# Fitting a minibinder to a TraR/DksA regulator

How does a small protein grip a surface where charged and oily groups lie side by side? Covering a hydrophobic patch is favorable, but covering the charge next door strips away its water, a cost that usually needs a polar partner to repay it. That was the problem posed by our target, a TraR/DksA family transcriptional regulator from Nitratidesulfovibrio.

The target sequence: MREETIAVVRRRLKQEIRDLREALDRWRGLQGVEDASDPERMPDVEGMTYRSWKQRTETRLQVLRATLERLDDEDFGYCDDCGNEIPAARLLAVPTTTRCVHCMSAREERGAQARPMVF

The starting binder, 91 residues long: SEEEKEEEKKLKKKLLKYLKELDKIVQKLPESGFNSDLLMFKIKNLPAKEAKEAFIQFVKDLIAYDPERMKKKREKNPEFAEAVKFVEENQ

Predicted complex (target, then binder):
């Protein structure tokens, strides 16, 4: 059963990666085909530009690929805090999740102050 | 037909309205990894049937991620409740 869940998660991750790459290519193609004068000038859509959308999409792709690498780890699908198995429905919904809903809720209650990002 | 194209336009406008509210919810889910960018792209650029299917899946995934929080959101947020009802009626 856990192996079947991982197979479905892998399929979903690969599909999302394909969808995001296709979306990037489609935006790039539309820019190059319809208006060669300034392909980087896009109508503003709700305060979003092509460059901003592209950057977020490329970041998402990195996270998805890293998650694919984690799928073969024996501890994938187990909560980092309590060690309990994360429900399949939660993993399928957000494959990048590392905590069960209870531990995530407890962390939100304890983490009142944001910490600076560490590189 | 023109009537079908008008219905598709109305559907996409409704989905985008729901997505604005979903995005507010997603922004408040720390460390979730949810984002609405791919869904936004799909609604704007794909046929209405595929946009609807992607929207339905997104809402189902959001609920599955934290069912009790989404139950409370449904009780307190009429726009989110309408989105969930739309999903229930179109599965």
């Amino acid at each position: 059963m856990r192996e079947e869940t991982i197979a479905v998660v892998r399929r979903r991750l690969k599909q999302e990666i394909r969808d995001l790459r296709e979306a990037l290519d489609r935006w790039r193609g539309l820019q190059g085909v319809e208006d060669a004068s300034d392909p980087e000038r896009m109508p503003d859509v709700e305060g979003m530009t092509y460059r901003s959308w592209k950057q977020r999409t490329e970041t998402r792709l990195q996270v998805l690929r890293a998650t694919l690498e984690r799928l073969d780890d024996e501890d994938f699908g187990y909560c980092d805090d309590c060690g309990n198995e994360i429900p399949a429905a939660r993993l399928l919904a957000v494959p990048t999740t590392t905590r069960c809903v209870h531990c995530m809720s407890a962390r939100e209650e304890r983490g009142a102050q944001a910490r600076p990002m560490v590189f | 037909s023109e009537e079908e194209k008008e219905e598709e336009k109305k559907l996409k406008k409704k989905l985008l309205k729901y997505l604005k509210e979903l995005d507010k919810i997603v922004q408040k889910l720390p460390e979730s990894g949810f984002n609405s960018d791919l869904l936004m792209f799909k609604i704007k650029n794909l046929p209405a049937k595929e946009a609807k299917e992607a929207f339905i899946q997104f809402v189902k995934d959001l609920i599955a991620y934290d069912p009790e929080r989404m139950k409370k959101k449904r009780e307190k947020n009429p726009e989110f409740a309408e989105a969930v009802k739309f999903v229930e009626e179109n599965q």

Every structure and outcome here was a computational prediction, and none came from the bench.

In the starting complex, the binder's second helix laid Leu38 and Phe41 along a target helix, while its Asp37 and Lys42 paired with target Arg56 and Asp19. The preceding loop and the third and fourth helices extended the interface. Each variant was made from, and compared with, the parent sequence, meaning the best binder up to that point.

## 1. Lys20Tyr + Ser32Met + Asp61Tyr

With Lys20Tyr + Ser32Met + Asp61Tyr built in, the binder was predicted to be a far looser partner. Asp61, in the third helix, had formed a salt bridge with target Arg12, whereas the other edited residues had only grazed the target. Losing that charge pair was a plausible cause, but the variant could not be placed reliably, and the edits could not be separated.

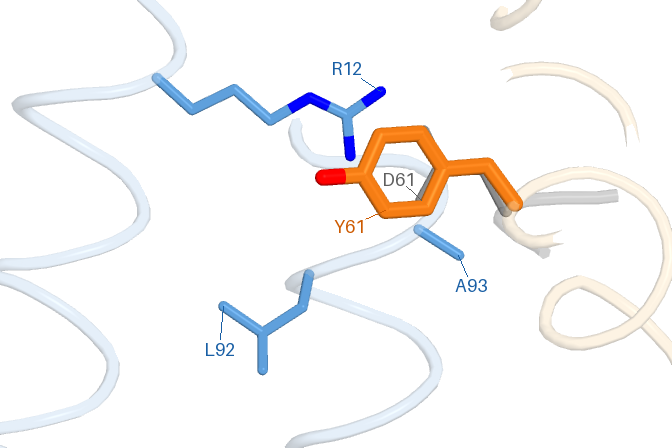
Binder Asp61Tyr beside target Arg12, Leu92 and Ala93, with the old side chain gray, the new one orange and the target's residues blue. These views use one predicted model apiece and draw its polar contacts as dashes; the discussion ignores those that don't recur across predictions.

## 2. Lys20Tyr + Phe41Ile + Gln57Phe

In the modelled complex, Lys20Tyr + Phe41Ile + Gln57Phe bound far less favorably than the parent sequence. Binder Phe41 had rested against target Ala23, Arg26 and Trp27, while binder Lys20 and Gln57 were peripheral. A smaller, branched isoleucine may have covered that surface poorly, though no dependable arrangement emerged, and Lys20Tyr, shared with the previous variant, was also a suspect.

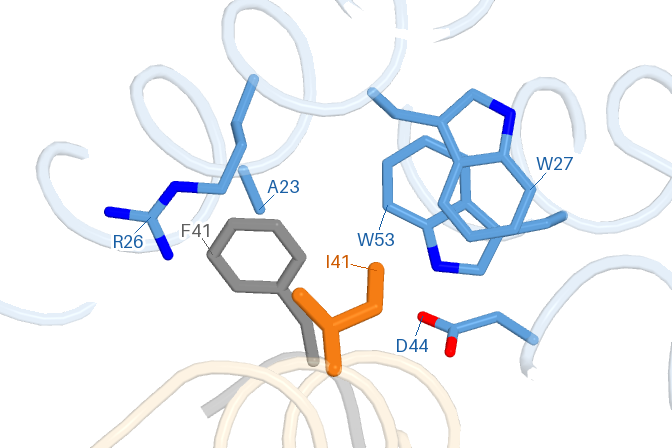
Binder Phe41Ile with target Ala23, Arg26, Trp27, Asp44 and Trp53.

## 3. Lys13Glu

For Lys13Glu, binding was expected to hold about steady. Neither side chain at this first-helix position kept any contact with the target, which probably explained why a full charge reversal was tolerated. The edit was not kept.

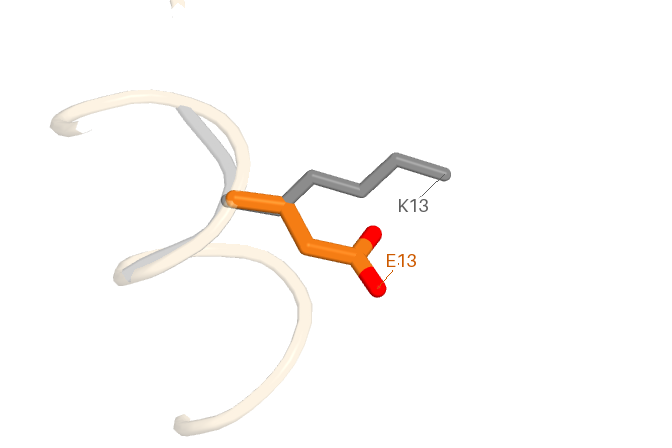
Binder Lys13Glu, with no target residue near enough to draw.

## 4. Met40Leu + Asn45Phe

In terms of predicted binding, Met40Leu + Asn45Phe was an improvement, and both edits were carried forward. In the binder's second helix, Met40 had lacked a lasting partner, and Asn45 had only brushed target Arg26. Now Leu40 settled against target Val45 and Met48, and Phe45 against target Trp27 and Leu30. The likely gain was burial of nonpolar surface, although this variant could not divide the credit.

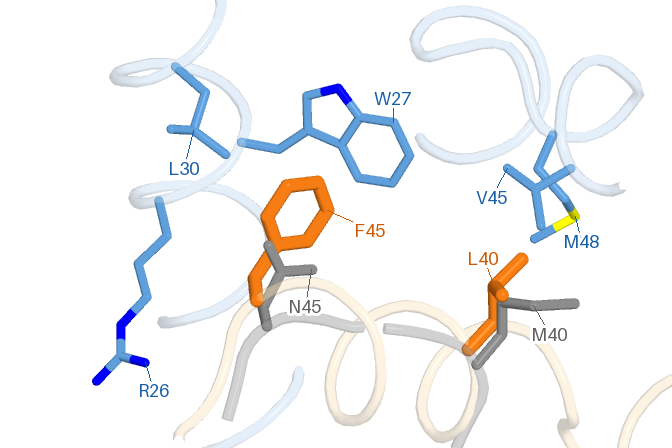
Binder Met40Leu + Asn45Phe with target Arg26, Trp27, Leu30, Val45 and Met48.

## 5. Phe34Asn + Arg69Met

With Phe34Asn + Arg69Met, the binder was expected to bind less tightly. Its loop residue Phe34 had covered target Val94, and Arg69, in the fourth helix, had paired with target Glu108. Neither replacement held a contact, and binder Glu31 also lost its salt bridge to target Arg107. New contacts elsewhere, including binder Gln27 against target Arg115, apparently did not compensate.

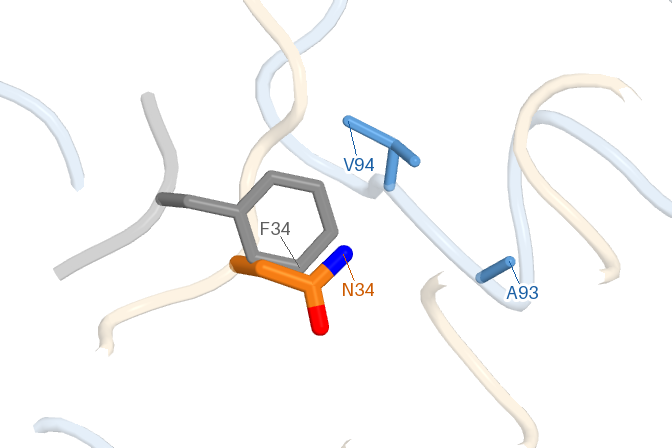
Binder Phe34Asn with target Ala93 and Val94.

## 6. Lys20Arg + Leu40Phe + Ala64Gln

The calculation placed Lys20Arg + Leu40Phe + Ala64Gln roughly level with the parent sequence, which stayed in place. Binder Phe40 kept leucine's partners and added target Trp27 and Met42. Binder Arg20 reached target Asp44, while Gln64 stayed as marginal as the alanine had been. Position 40 seemed to have room for a larger hydrophobe, but more contact did not bring a better prediction.

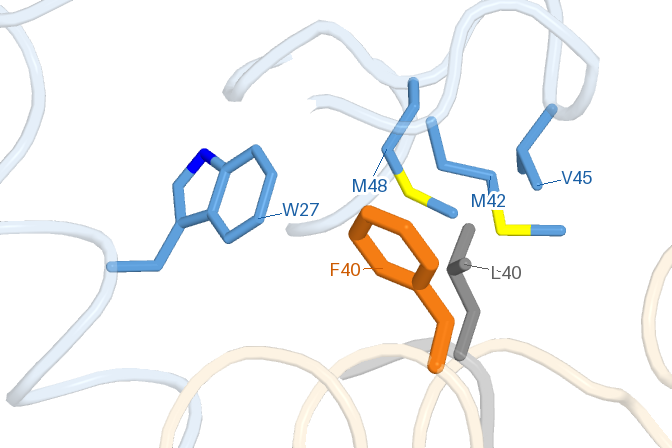
Binder Leu40Phe with target Trp27, Met42, Val45 and Met48.

## 7. Phe45Leu

Once Phe45Leu was introduced, the target was predicted to find the binder a looser partner. The ring had lain against target Trp27 and Leu30; leucine met target Arg26 instead, and binder Leu40 lost target Met48. This single edit suggested that being hydrophobic was not enough here, and that the ring's reach or flat face mattered.

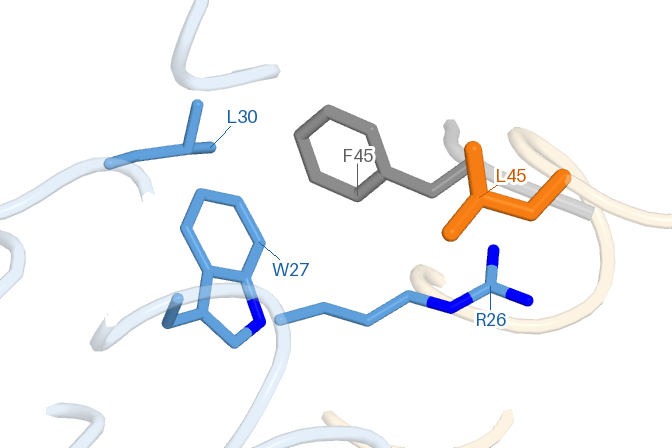
Binder Phe45Leu with target Arg26, Trp27 and Leu30.

## 8. Leu16Lys

In the computed complex, Leu16Lys bound less favorably than the parent sequence. The leucine, in the first helix, had no persistent target contact, and lysine merely skimmed target Glu46. The contacts did not explain the loss; perhaps leucine had helped support the binder's own fold.

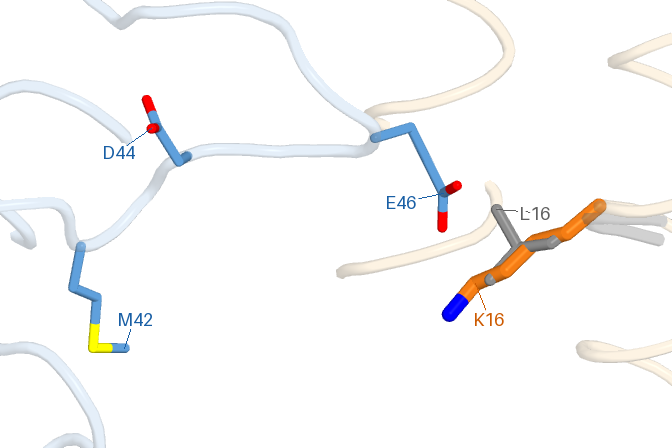
Binder Leu16Lys with target Met42, Asp44 and Glu46.

## 9. Asp23Lys

For Asp23Lys, binding was expected to rise, and the edit joined the parent sequence. Neither residue at this first-helix position engaged the target steadily. Elsewhere, however, binder Lys44 gained a salt bridge with target Glu46, which binder Leu40 now touched too, while contacts with target Trp27 and Met104 lapsed. Replacing a negative charge with a positive one may have made this face of the binder more hospitable to the target's acidic loop.

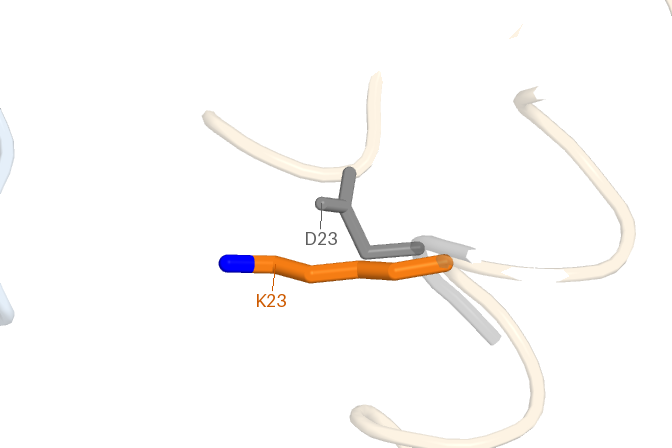
Binder Asp23Lys, with no target residue within drawing range.

## 10. Leu29Phe + Lys44Asp

In terms of predicted binding, Leu29Phe + Lys44Asp was a large step backward. Binder position 29, in the loop, remained at the fringe of target Glu108. In the second helix, Asp44 gave up the salt bridge to target Glu46, and Leu40 slipped off target Glu46 and Met48. Repulsion between carboxylates was a natural explanation, though the bulkier Phe29 could have contributed.

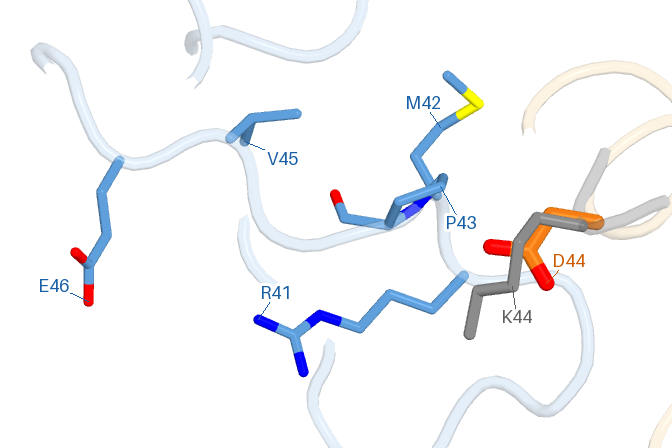
Binder Lys44Asp with target Arg41, Met42, Pro43, Val45 and Glu46.

## 11. Phe45Ile

With Phe45Ile, the binder was expected to bind far less tightly. In this parent sequence, binder Phe45 had nestled among target Arg26, Leu30 and Val45, with a backbone hydrogen bond to that arginine. Isoleucine made only glancing contacts, and the bridge from binder Lys44 to target Glu46 disappeared. As with leucine, a smaller aliphatic side chain seemed unable to replace the ring, and its neighbors suffered too.

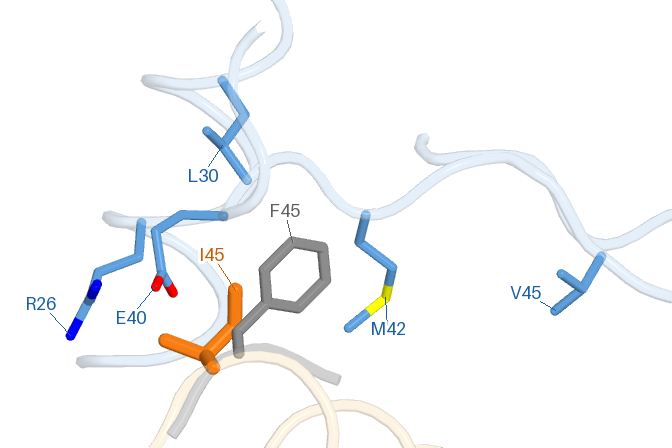
Binder Phe45Ile with target Arg26, Leu30, Glu40, Met42 and Val45.

## 12. Glu31Gln + Phe34Tyr

The prediction put Glu31Gln + Phe34Tyr far below the parent sequence. In the binder's loop, neutral Gln31 lost the salt bridge to target Arg107, while Tyr34 still lay against target Val94. Binder Leu40 also lost target Met48. The missing charge was the more visible culprit, but a penalty for tyrosine's added hydroxyl could not be excluded.

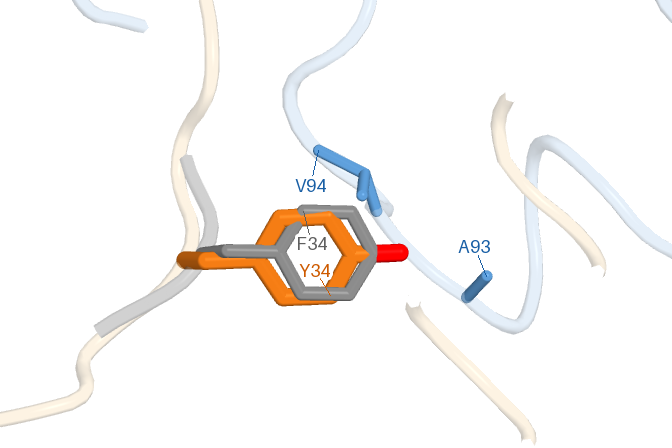
Binder Phe34Tyr with target Ala93 and Val94.

## 13. Leu40Arg

Putting Leu40Arg into the binder made it a looser partner in the prediction. Leucine had leaned on target Glu46 and Met48. Arginine formed a salt bridge with that glutamate but left the methionine, and binder Lys44 lost its own bridge to the same glutamate. The new charge pair thus appeared to displace an existing one while sacrificing nonpolar contact.

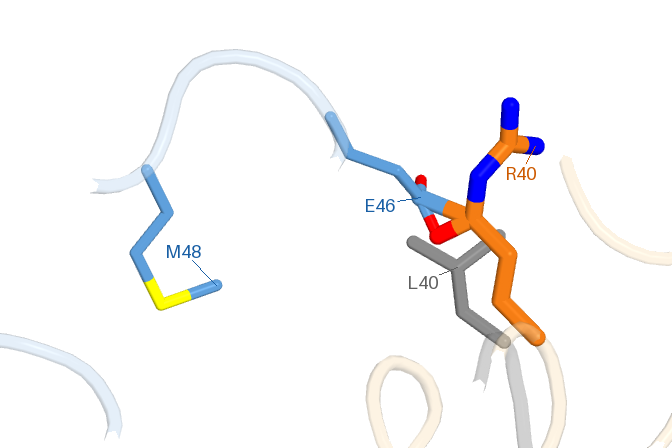
Binder Leu40Arg with target Glu46 and Met48.

## 14. Asp37Met + Asp66Ile + Arg69His

As modelled, Asp37Met + Asp66Ile + Arg69His bound far less favorably than the parent sequence. Binder Met37 still touched target Met48 and Trp53 but could not pair with target Arg56. Binder Ile66 left target Val101, and His69 traded the bridge to target Glu108 for contact with target Ser105. Binder Tyr65 also lost its hydrogen bond to target Arg90. Stripping away polar partners probably drove the loss, though no single edit could be blamed.

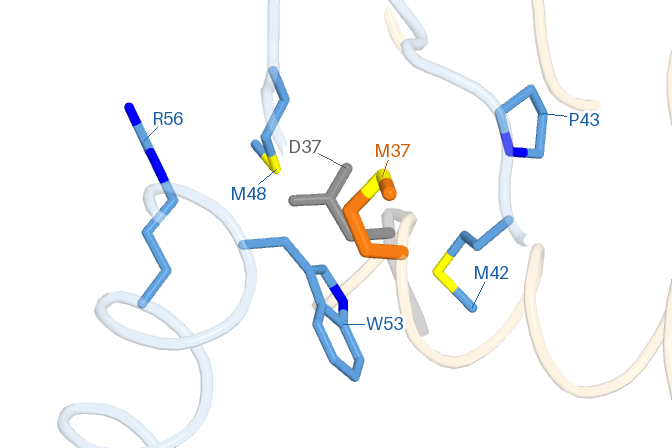
Binder Asp37Met with target Met42, Pro43, Met48, Trp53 and Arg56.

## 15. Lys14Leu + Leu19Tyr + Leu29Met

For Lys14Leu + Leu19Tyr + Leu29Met, binding was expected to rise, and all three edits were carried forward. The first-helix positions had no regular target contact before or after, and Met29, like leucine, only grazed target Glu108. Binder Glu31 added close contact with its partner, target Arg107. The contacts explained little here; a subtle adjustment of the binder's fold or loop was one possibility.

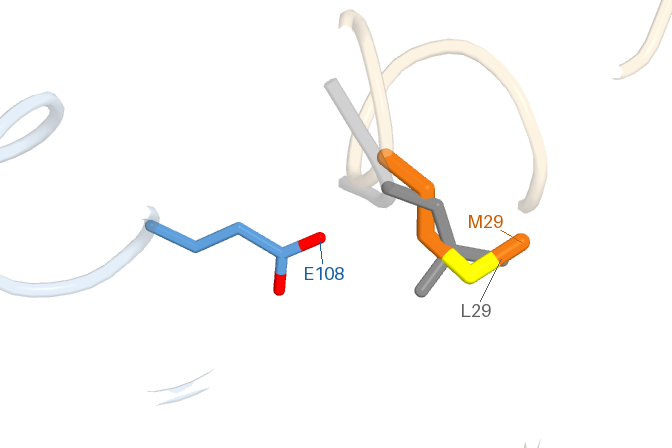
Binder Leu29Met with target Glu108.

## 16. Lys23His + Lys44Ile

For computed binding, Lys23His + Lys44Ile was a step backward. Binder position 23 remained peripheral, while Ile44 exchanged target Val45 and the Glu46 salt bridge for contact with target Met42 and Pro43. Binder Leu40 and Phe45 also lost contacts on that loop. Although the edits came together, the result fitted a preference for positive charge in this region.

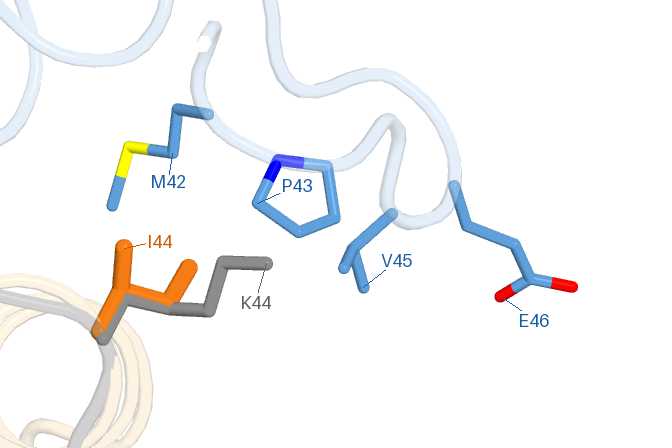
Binder Lys44Ile with target Met42, Pro43, Val45 and Glu46.

## 17. Phe41Tyr

With Phe41Tyr, the binder was expected to bind about as tightly, and the edit was not adopted. Both rings sat against target Ala23 and Arg26, suggesting that this second-helix position accommodated a hydroxyl without profiting from it.

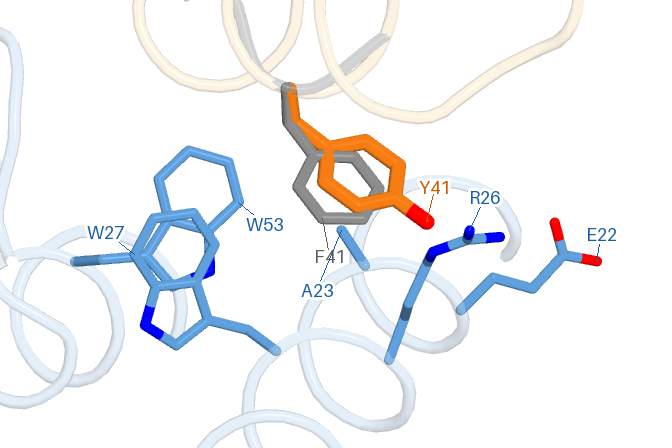
Binder Phe41Tyr with target Glu22, Ala23, Arg26, Trp27 and Trp53.

## The final design and what the target asked for

The best design was variant 15, which carried Lys14Leu + Leu19Tyr + Asp23Lys + Leu29Met + Met40Leu + Asn45Phe. It was predicted to bind far better than the starting binder, with a confidently modelled interface.

Its sequence: SEEEKEEEKKLKKLLLKYYKELKKIVQKMPESGFNSDLLLFKIKFLPAKEAKEAFIQFVKDLIAYDPERMKKKREKNPEFAEAVKFVEENQ

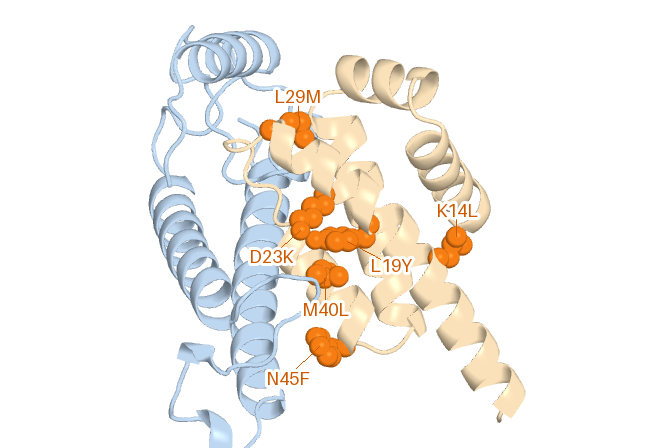
The whole final complex, with the target pale blue, the binder pale orange and side chains that differ from the start as orange spheres.

The predictions favored a hydrophobic face on the binder's second helix. Position 45 did better with phenylalanine than with leucine or isoleucine. Position 41 accepted phenylalanine or tyrosine, and position 40 suited leucine, with phenylalanine apparently tolerated. In the binder's loop, Phe34 covered target Val94, though it was never changed alone. Binder Leu38, Lys42 and Tyr65 also sat in the interface but went untested.

Around that face, the predictions favored matched charges: binder Glu31, Asp37 and Asp61 opposite target Arg107, Arg56 and Arg12, and binder Lys44 and Arg69 opposite target Glu46 and Glu108. Every variant that replaced one of these fared worse, always alongside other edits. Behind the interface, single edits favored lysine over aspartate at binder position 23 and leucine over lysine at 16. On this computed evidence, the changes to avoid were shrinking the ring at 45, putting arginine at 40, and trading a paired charge for extra hydrophobic bulk.